# Nanobody swaps against a Paenibacillus O-glycosyl hydrolase

Target, an O-glycosyl hydrolase from Paenibacillus (possibly one domain of it): MAAGGTTYEADKDTTLVNSVVQSTYLDNNPIQYVDFTAMSDASIQWNSIFCALAGTKNVKFKYALERGTRSLDVYVNGTKVTSDAAFNATGSWGIWGEKTIQIPMSNGINTLKLVTTGTEGPNLKSIHVSAQ

Starting nanobody, numbered sequentially along its chain: QVQLVESGGGLVQAGGSLRLSCAASRSIDNVRFIGWYRQAPGKQRELVADIRSYGETKYADSVKGRFTIARDNAKNTAYLQMNSLKPEDTAVYYCNALYPDSKFENLWGQGTQVTVSS

Folding the sequences together gives this model.
Amino acid sequence: MAAGGTTYEADKDTTLVNSVVQSTYLDNNPIQYVDFTAMSDASIQWNSIFCALAGTKNVKFKYALERGTRSLDVYVNGTKVTSDAAFNATGSWGIWGEKTIQIPMSNGINTLKLVTTGTEGPNLKSIHVSAQ
Amino acid sequence: QVQLVESGGGLVQAGGSLRLSCAASRSIDNVRFIGWYRQAPGKQRELVADIRSYGETKYADSVKGRFTIARDNAKNTAYLQMNSLKPEDTAVYYCNALYPDSKFENLWGQGTQVTVSS
């Protein structure tokens, strides 16, 4: 893990199921994000999250959600580590907020997968993984 | 191969309205979404609006309150009602859809030009 953590973009080195990359502008800059397109069994997986040491990491999600609360299950290396992680509204699809959860990860390369559990989830721009 | 055909574009004065149609050659009953992107010269395509199989709609902030997306499944058609048009809405508007069996590839129409004069 680099000092200060590492950002992994949702549209780079990820595997998508029932989810698509979409594009928009934020403060006149083009950005990409992932939109879950099914209320169940839609997912994004980052395939190559590197951790120099095993342990609990801070994983900060950059996301947008217009209203309500949507949840995602979190898997690390194929094992569910969090059920129904809640993403509260940011107020608009054009307002990008952050949510951090603590996620145990292994030494070396990890996968991290988010799966919809009854809602379509938030729009996801990136995750930032740092030492706890 | 599913075809998406846009119509309803044209030239309109600022403050005016247009209604775009996207006719699909296949039933839209089970699409993951159907909707609209737009692209102005020199800019990236951006999402304008889409509507999901269960009725949820999404709008770009720049069009919210002015544009309304709807679908008529009996006609395999999505509609974009564009009100209070601004010169900044000038672009080619592309219909975009995703079917569950399309291996997660978006389908795109050929586009229809919307030009809003000041």

All structures and binding changes here are computed predictions, not measurements.

## The CDR3 loop

The binder's Lys103 has no steady contact with the target. Is the Lys103 to Gly mutant a stronger binder?

Prediction: No, far weaker. The mutant has no reliable docked position, and the starting design remains the baseline. The contacts do not explain this, though glycine may loosen the loop.

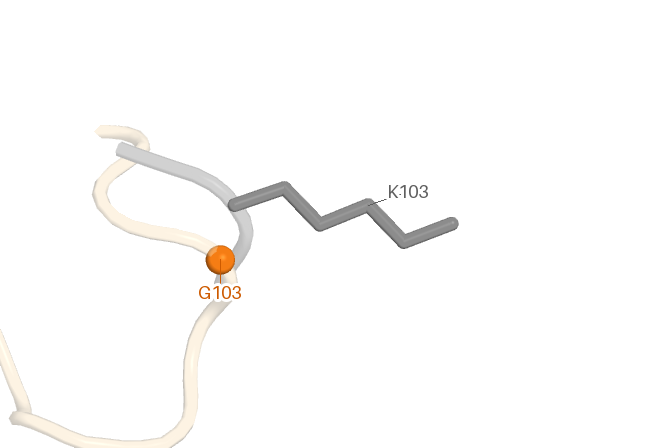
Lys103 to Gly, with the old side chain gray and the new residue orange; target residues, blue in these close-ups, are too distant to be drawn. Throughout, dashed lines are the polar contacts of just the one model drawn; the text follows the consensus of the predictions, so the two can differ.

The binder's Leu98 rests against target Thr37. Is Leu98 to Ile an upgrade or a downgrade for binding?

Prediction: Neither; a sideways move, and it is not kept. Ile98 leans on target Val20 instead, while the binder's Phe33 loses that residue and its Lys58 gains a hydrogen bond to target Gln22. The gains and losses may simply cancel.

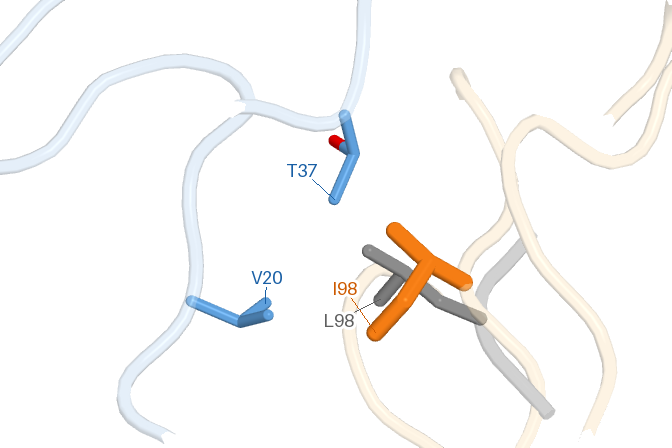
Leu98 to Ile, with target Val20 and Thr37.

The binder's Leu98 still rests on target Thr37, and its Asn106 only grazes target Val20. How would Leu98 to Val with Asn106 to Gln change engagement?

Prediction: The pair strengthens engagement and becomes the baseline. Both new side chains pack against target Val20, and Gln106 hydrogen-bonds to the backbone of target Val21. Glutamine's extra carbon plausibly lets its amide reach the strand, but neither swap can be credited alone.

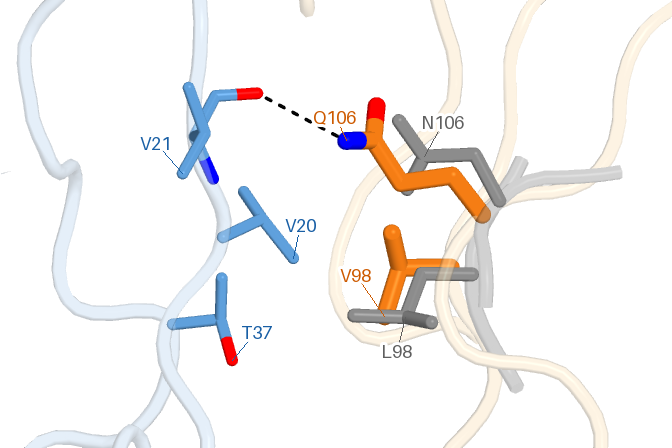
Leu98 to Val and Asn106 to Gln, with target Val20, Val21 and Thr37.

## CDR1 and CDR2

In this baseline, the binder's Phe33 lies against target Val20 and Thr37, and its Tyr54 against target Met39. Does Phe33 to Tyr with Tyr54 to Glu compromise recognition?

Prediction: Yes, recognition is compromised, and both swaps are dropped. The new residues keep those partners, but Glu54 puts a negative charge near target Glu120. The binder's Phe104 gains contact with target Asn18, while its Gln44 loses packing on target Tyr25 and its Arg45 loses a backbone hydrogen bond to target Ser23. Repulsion may contribute, though this mutant cannot separate the two swaps.

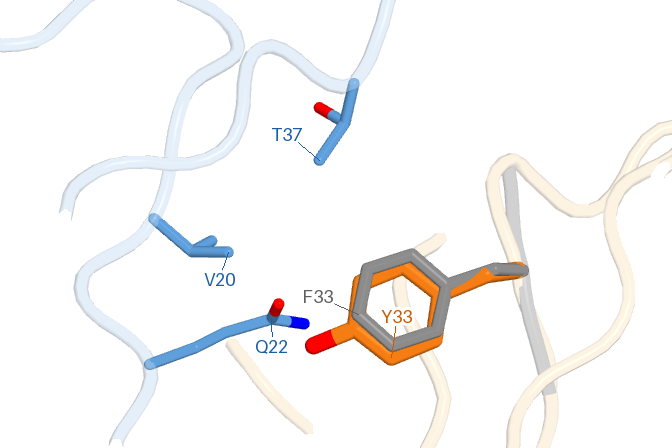
Phe33 to Tyr, with target Val20, Gln22 and Thr37.

The binder's Arg52 forms salt bridges with target Asp35 and Glu120. Is the Arg52 to Phe mutant a stronger binder?

Prediction: No, much weaker. No convincing complex emerges. Phenylalanine offers neither charge nor hydrogen bonds, so it probably leaves these acidic side chains poorly partnered.

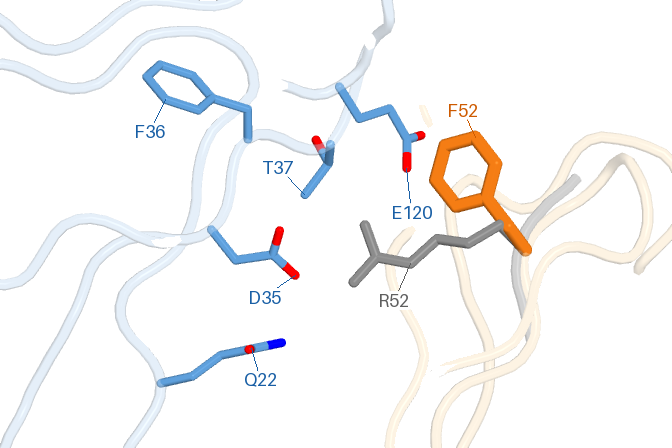
Arg52 to Phe, laid onto the baseline pose, with target Gln22, Asp35, Phe36, Thr37 and Glu120.

The binder's Asp50 sits near the like-charged target Asp35, which its Arg52 bridges along with target Glu120. Is Asp50 to Arg with Arg52 to Lys an upgrade or a downgrade?

Prediction: A large downgrade, leaving the binding position uncertain. Reversing an apparent repulsion looks attractive, but Arg50 may crowd positive charges together near the binder's Lys58, and lysine may be a poor substitute at 52. Either swap could contribute.

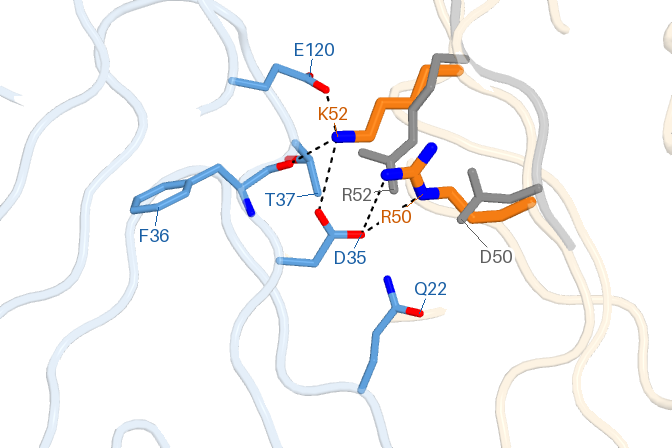
Asp50 to Arg and Arg52 to Lys, with target Gln22, Asp35, Phe36, Thr37 and Glu120.

The binder's Tyr54 packs against target Met39. How would Tyr54 to Arg change engagement?

Prediction: It weakens engagement sharply, and the mutant finds no dependable placement. Target Glu120 is nearby, yet a positive charge evidently does not make up for the ring. Methionine's greasy side chain may prefer a flat, uncharged partner.

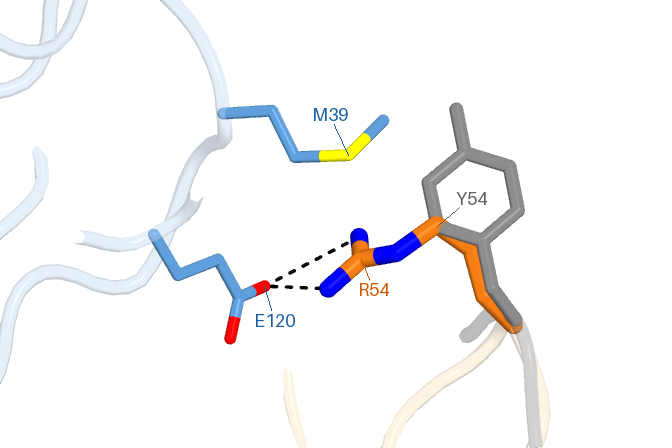
Tyr54 to Arg, with target Met39 and Glu120.

The baseline keeps the ring of Tyr54 against target Met39. Does Tyr54 to Asp compromise recognition?

Prediction: Yes, recognition suffers, so tyrosine stays. Asp54 makes no lasting contact with the target, probably because it is too short and polar to cover the methionine.

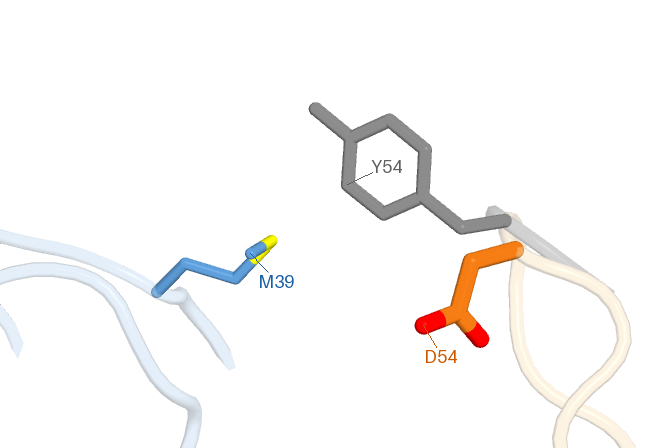
Tyr54 to Asp, with target Met39.

## Across the three binding loops

The binder's Phe104, in CDR3, has no consistent partner on the target. Is the Phe104 to Thr mutant a stronger binder?

Prediction: Yes, stronger, and it becomes the baseline. Thr104 packs against target Leu16. A small branched side chain may settle against this strand more readily than a bulky ring, with its methyl group suiting the leucine.

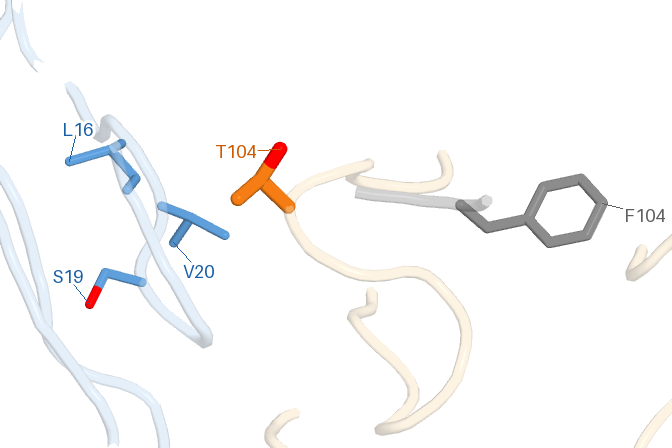
Phe104 to Thr, with the old binder laid onto the new pose beside target Leu16, Ser19 and Val20.

The binder's Arg52 now bonds to the backbone of target Phe36 as well as bridging Asp35 and Glu120. Its Lys58 pairs with target Asp35, lies against Trp93 and hydrogen-bonds to Asn123. Is Arg52 to Val with Lys58 to Trp an upgrade or a downgrade?

Prediction: A steep downgrade, with no trustworthy docking. Together the swaps remove the positive partners of target Asp35, a likely cause, though their separate shares are unknown.

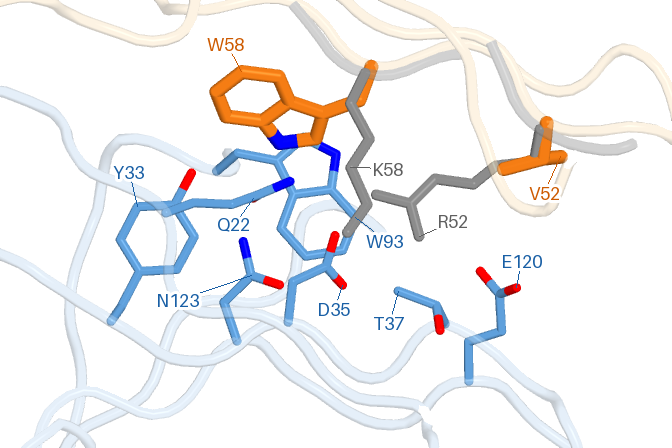
Arg52 to Val and Lys58 to Trp, laid onto the baseline pose, with target residues including Asp35, Trp93, Glu120 and Asn123.

The binder's Arg32, in CDR1, leans on target Thr37. How would Arg32 to Lys change engagement?

Prediction: It weakens engagement greatly, so arginine stays. Lys32 keeps both the charge and the packing on target Thr37, and the contacts do not account for the loss. Even a conservative swap can be costly in the model.

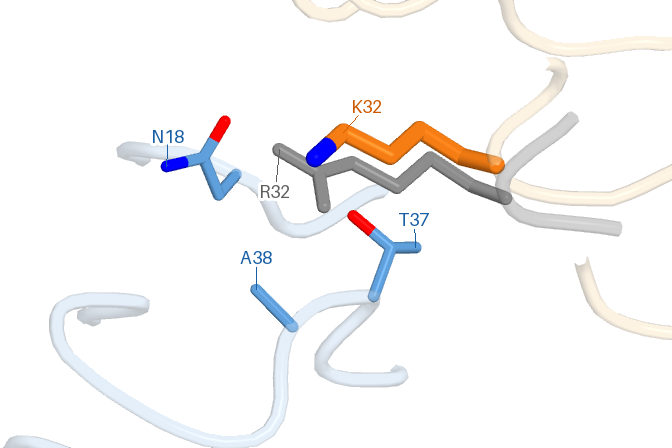
Arg32 to Lys, with target Asn18, Thr37 and Ala38.

The binder's Tyr54 rests on target Met39, and its Tyr59 just brushes target Trp93. Does Tyr54 to Phe with Tyr59 to Phe compromise recognition?

Prediction: No, recognition is about the same, and the baseline stands. Each phenylalanine keeps the contact its tyrosine had. This suggests that neither hydroxyl matters much here, and that the ring does the work at 54.

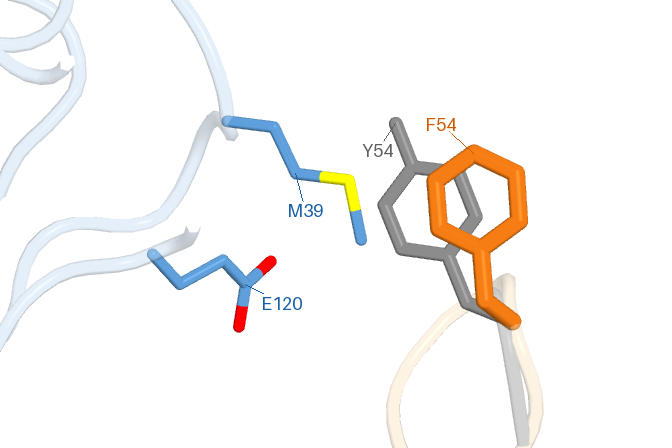
Tyr54 to Phe, with target Met39 and Glu120.

## CDR2 and CDR3

The binder's Lys58 reaches target Asp35, Trp93 and Asn123. Is the Lys58 to Thr mutant a stronger binder?

Prediction: No, far weaker, and the model cannot place it with confidence. Lysine offers a long hydrocarbon stem for the tryptophan and a charged tip for the polar partners. Threonine probably lacks both the reach and the charge needed.

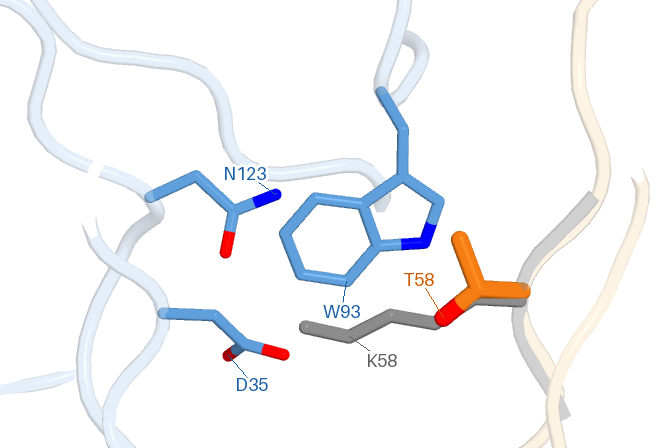
Lys58 to Thr, laid onto the baseline pose, with target Asp35, Trp93 and Asn123.

The binder's Tyr54 still covers target Met39. Is Tyr54 to Glu, this time alone, an upgrade or a downgrade?

Prediction: A downgrade. Glu54 hardly reaches the methionine, and the binder's Arg52 loses its hydrogen bond to the backbone of target Phe36. The binder's Arg32 gains a hydrogen bond to the backbone of target Thr37 and packing on Ala38, apparently without compensating. Every charged replacement at 54 has fared worse, which points to the value of an uncharged ring.

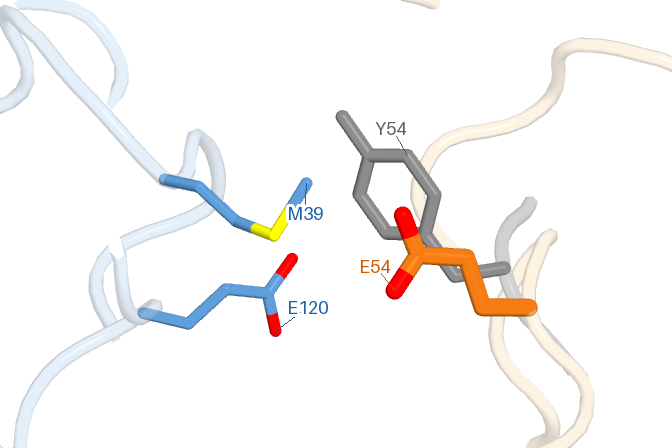
Tyr54 to Glu, with target Met39 and Glu120.

The binder's Arg52 links target Asp35, Glu120 and the Phe36 backbone. How would Arg52 to Lys alone change engagement?

Prediction: It weakens engagement and is not kept. Lys52 holds only the salt bridge to target Asp35. The binder's Tyr54 gains a hydrogen bond to target Glu120, and its Lys58 trades target Asn123 for Gln22. Charge alone seems insufficient: arginine's broad guanidinium group can span partners that lysine's compact tip cannot.

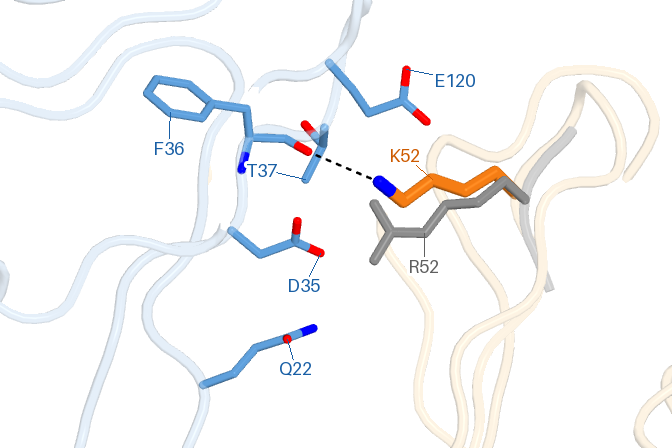
Arg52 to Lys, with target Gln22, Asp35, Phe36, Thr37 and Glu120.

The baseline retains Arg52 and its bonds to target Asp35, Glu120 and Phe36. Does Arg52 to Tyr compromise recognition?

Prediction: Yes, recognition is compromised. Tyr52 packs against target Asp35 and hydrogen-bonds to it, but forms no salt bridge. The binder's Asp50 gains a hydrogen bond to target Gln22 and its Tyr54 packs on target Glu120, while its Lys58 lands near the like-charged target Arg70. The hydroxyl may be why tyrosine costs less than phenylalanine did, although the baselines differ.

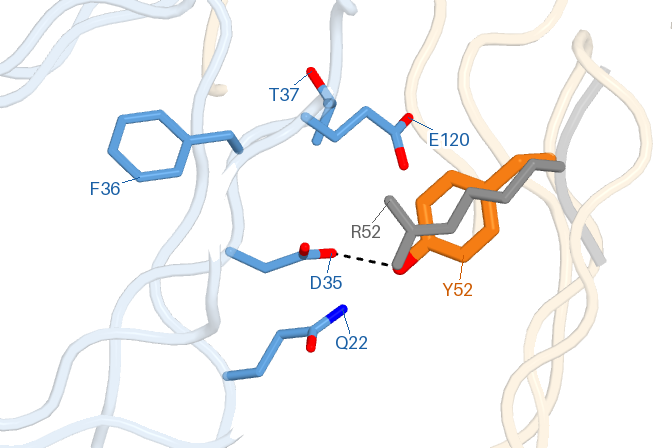
Arg52 to Tyr, with target Gln22, Asp35, Phe36, Thr37 and Glu120.

The binder's Lys103 still has no steady target contact, in a CDR3 that now carries Val98, Thr104 and Gln106. Is the Lys103 to Gly mutant of this baseline a stronger binder?

Prediction: Yes, stronger, and the swap is kept. Gly103 has no steady contact either, but the binder's Tyr54 now packs against target Glu120 and hydrogen-bonds to it. The effect appears indirect, perhaps through loop shape. The same swap was very costly in the starting design, so its predicted value depends on the surrounding sequence.

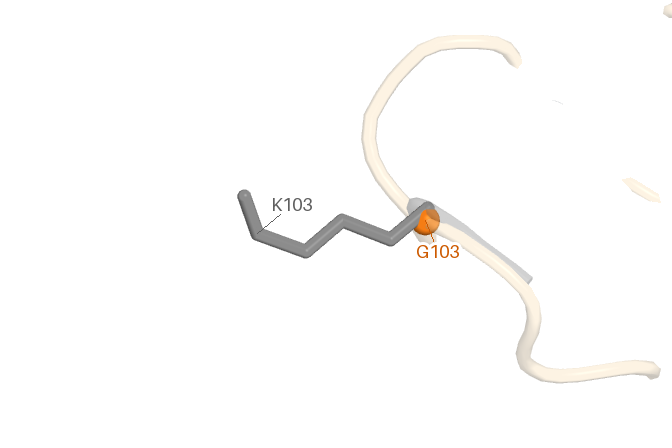
Lys103 to Gly, with no target residue near enough to be drawn.

## What this target wants

The best design carries Leu98 to Val, Lys103 to Gly, Phe104 to Thr and Asn106 to Gln. It is predicted to bind far better than the start, with a confidently modelled interface.

Final nanobody: QVQLVESGGGLVQAGGSLRLSCAASRSIDNVRFIGWYRQAPGKQRELVADIRSYGETKYADSVKGRFTIARDNAKNTAYLQMNSLKPEDTAVYYCNAVYPDSGTEQLWGQGTQVTVSS

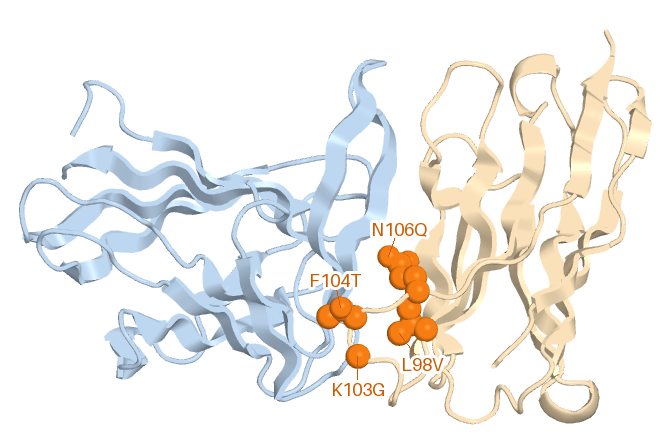
The final complex, with the target pale blue, the binder pale orange and the side chains that differ from the start as orange spheres.

The predictions favor long, positive side chains facing target Asp35: the binder's Arg52, which also reaches target Glu120, and its Lys58, which also meets target Trp93 and Asn123. They favor an uncharged aromatic ring at binder position 54 against target Met39. In CDR1, they favor arginine at 32 beside target Thr37, where the binder's Phe33 also packs.

In CDR3, they favor Val98 and Gln106 as a pair near target Val20 and Val21, and the small Thr104 against target Leu16. Gly103 is favored only in this remodelled loop.

Other modelled contacts go untested. The binder's Tyr37 and residues 43 to 47 lie along the target strand from Gln22 to Tyr25. Its Glu56 and Lys64 form salt bridges with target Arg70 and Glu66, respectively, and its Asp61 hydrogen-bonds to target Ser92.

The predictions argue against removing the positive charge at binder positions 52 or 58, placing either charge at 54, or treating lysine as a stand-in for arginine at 32 or 52.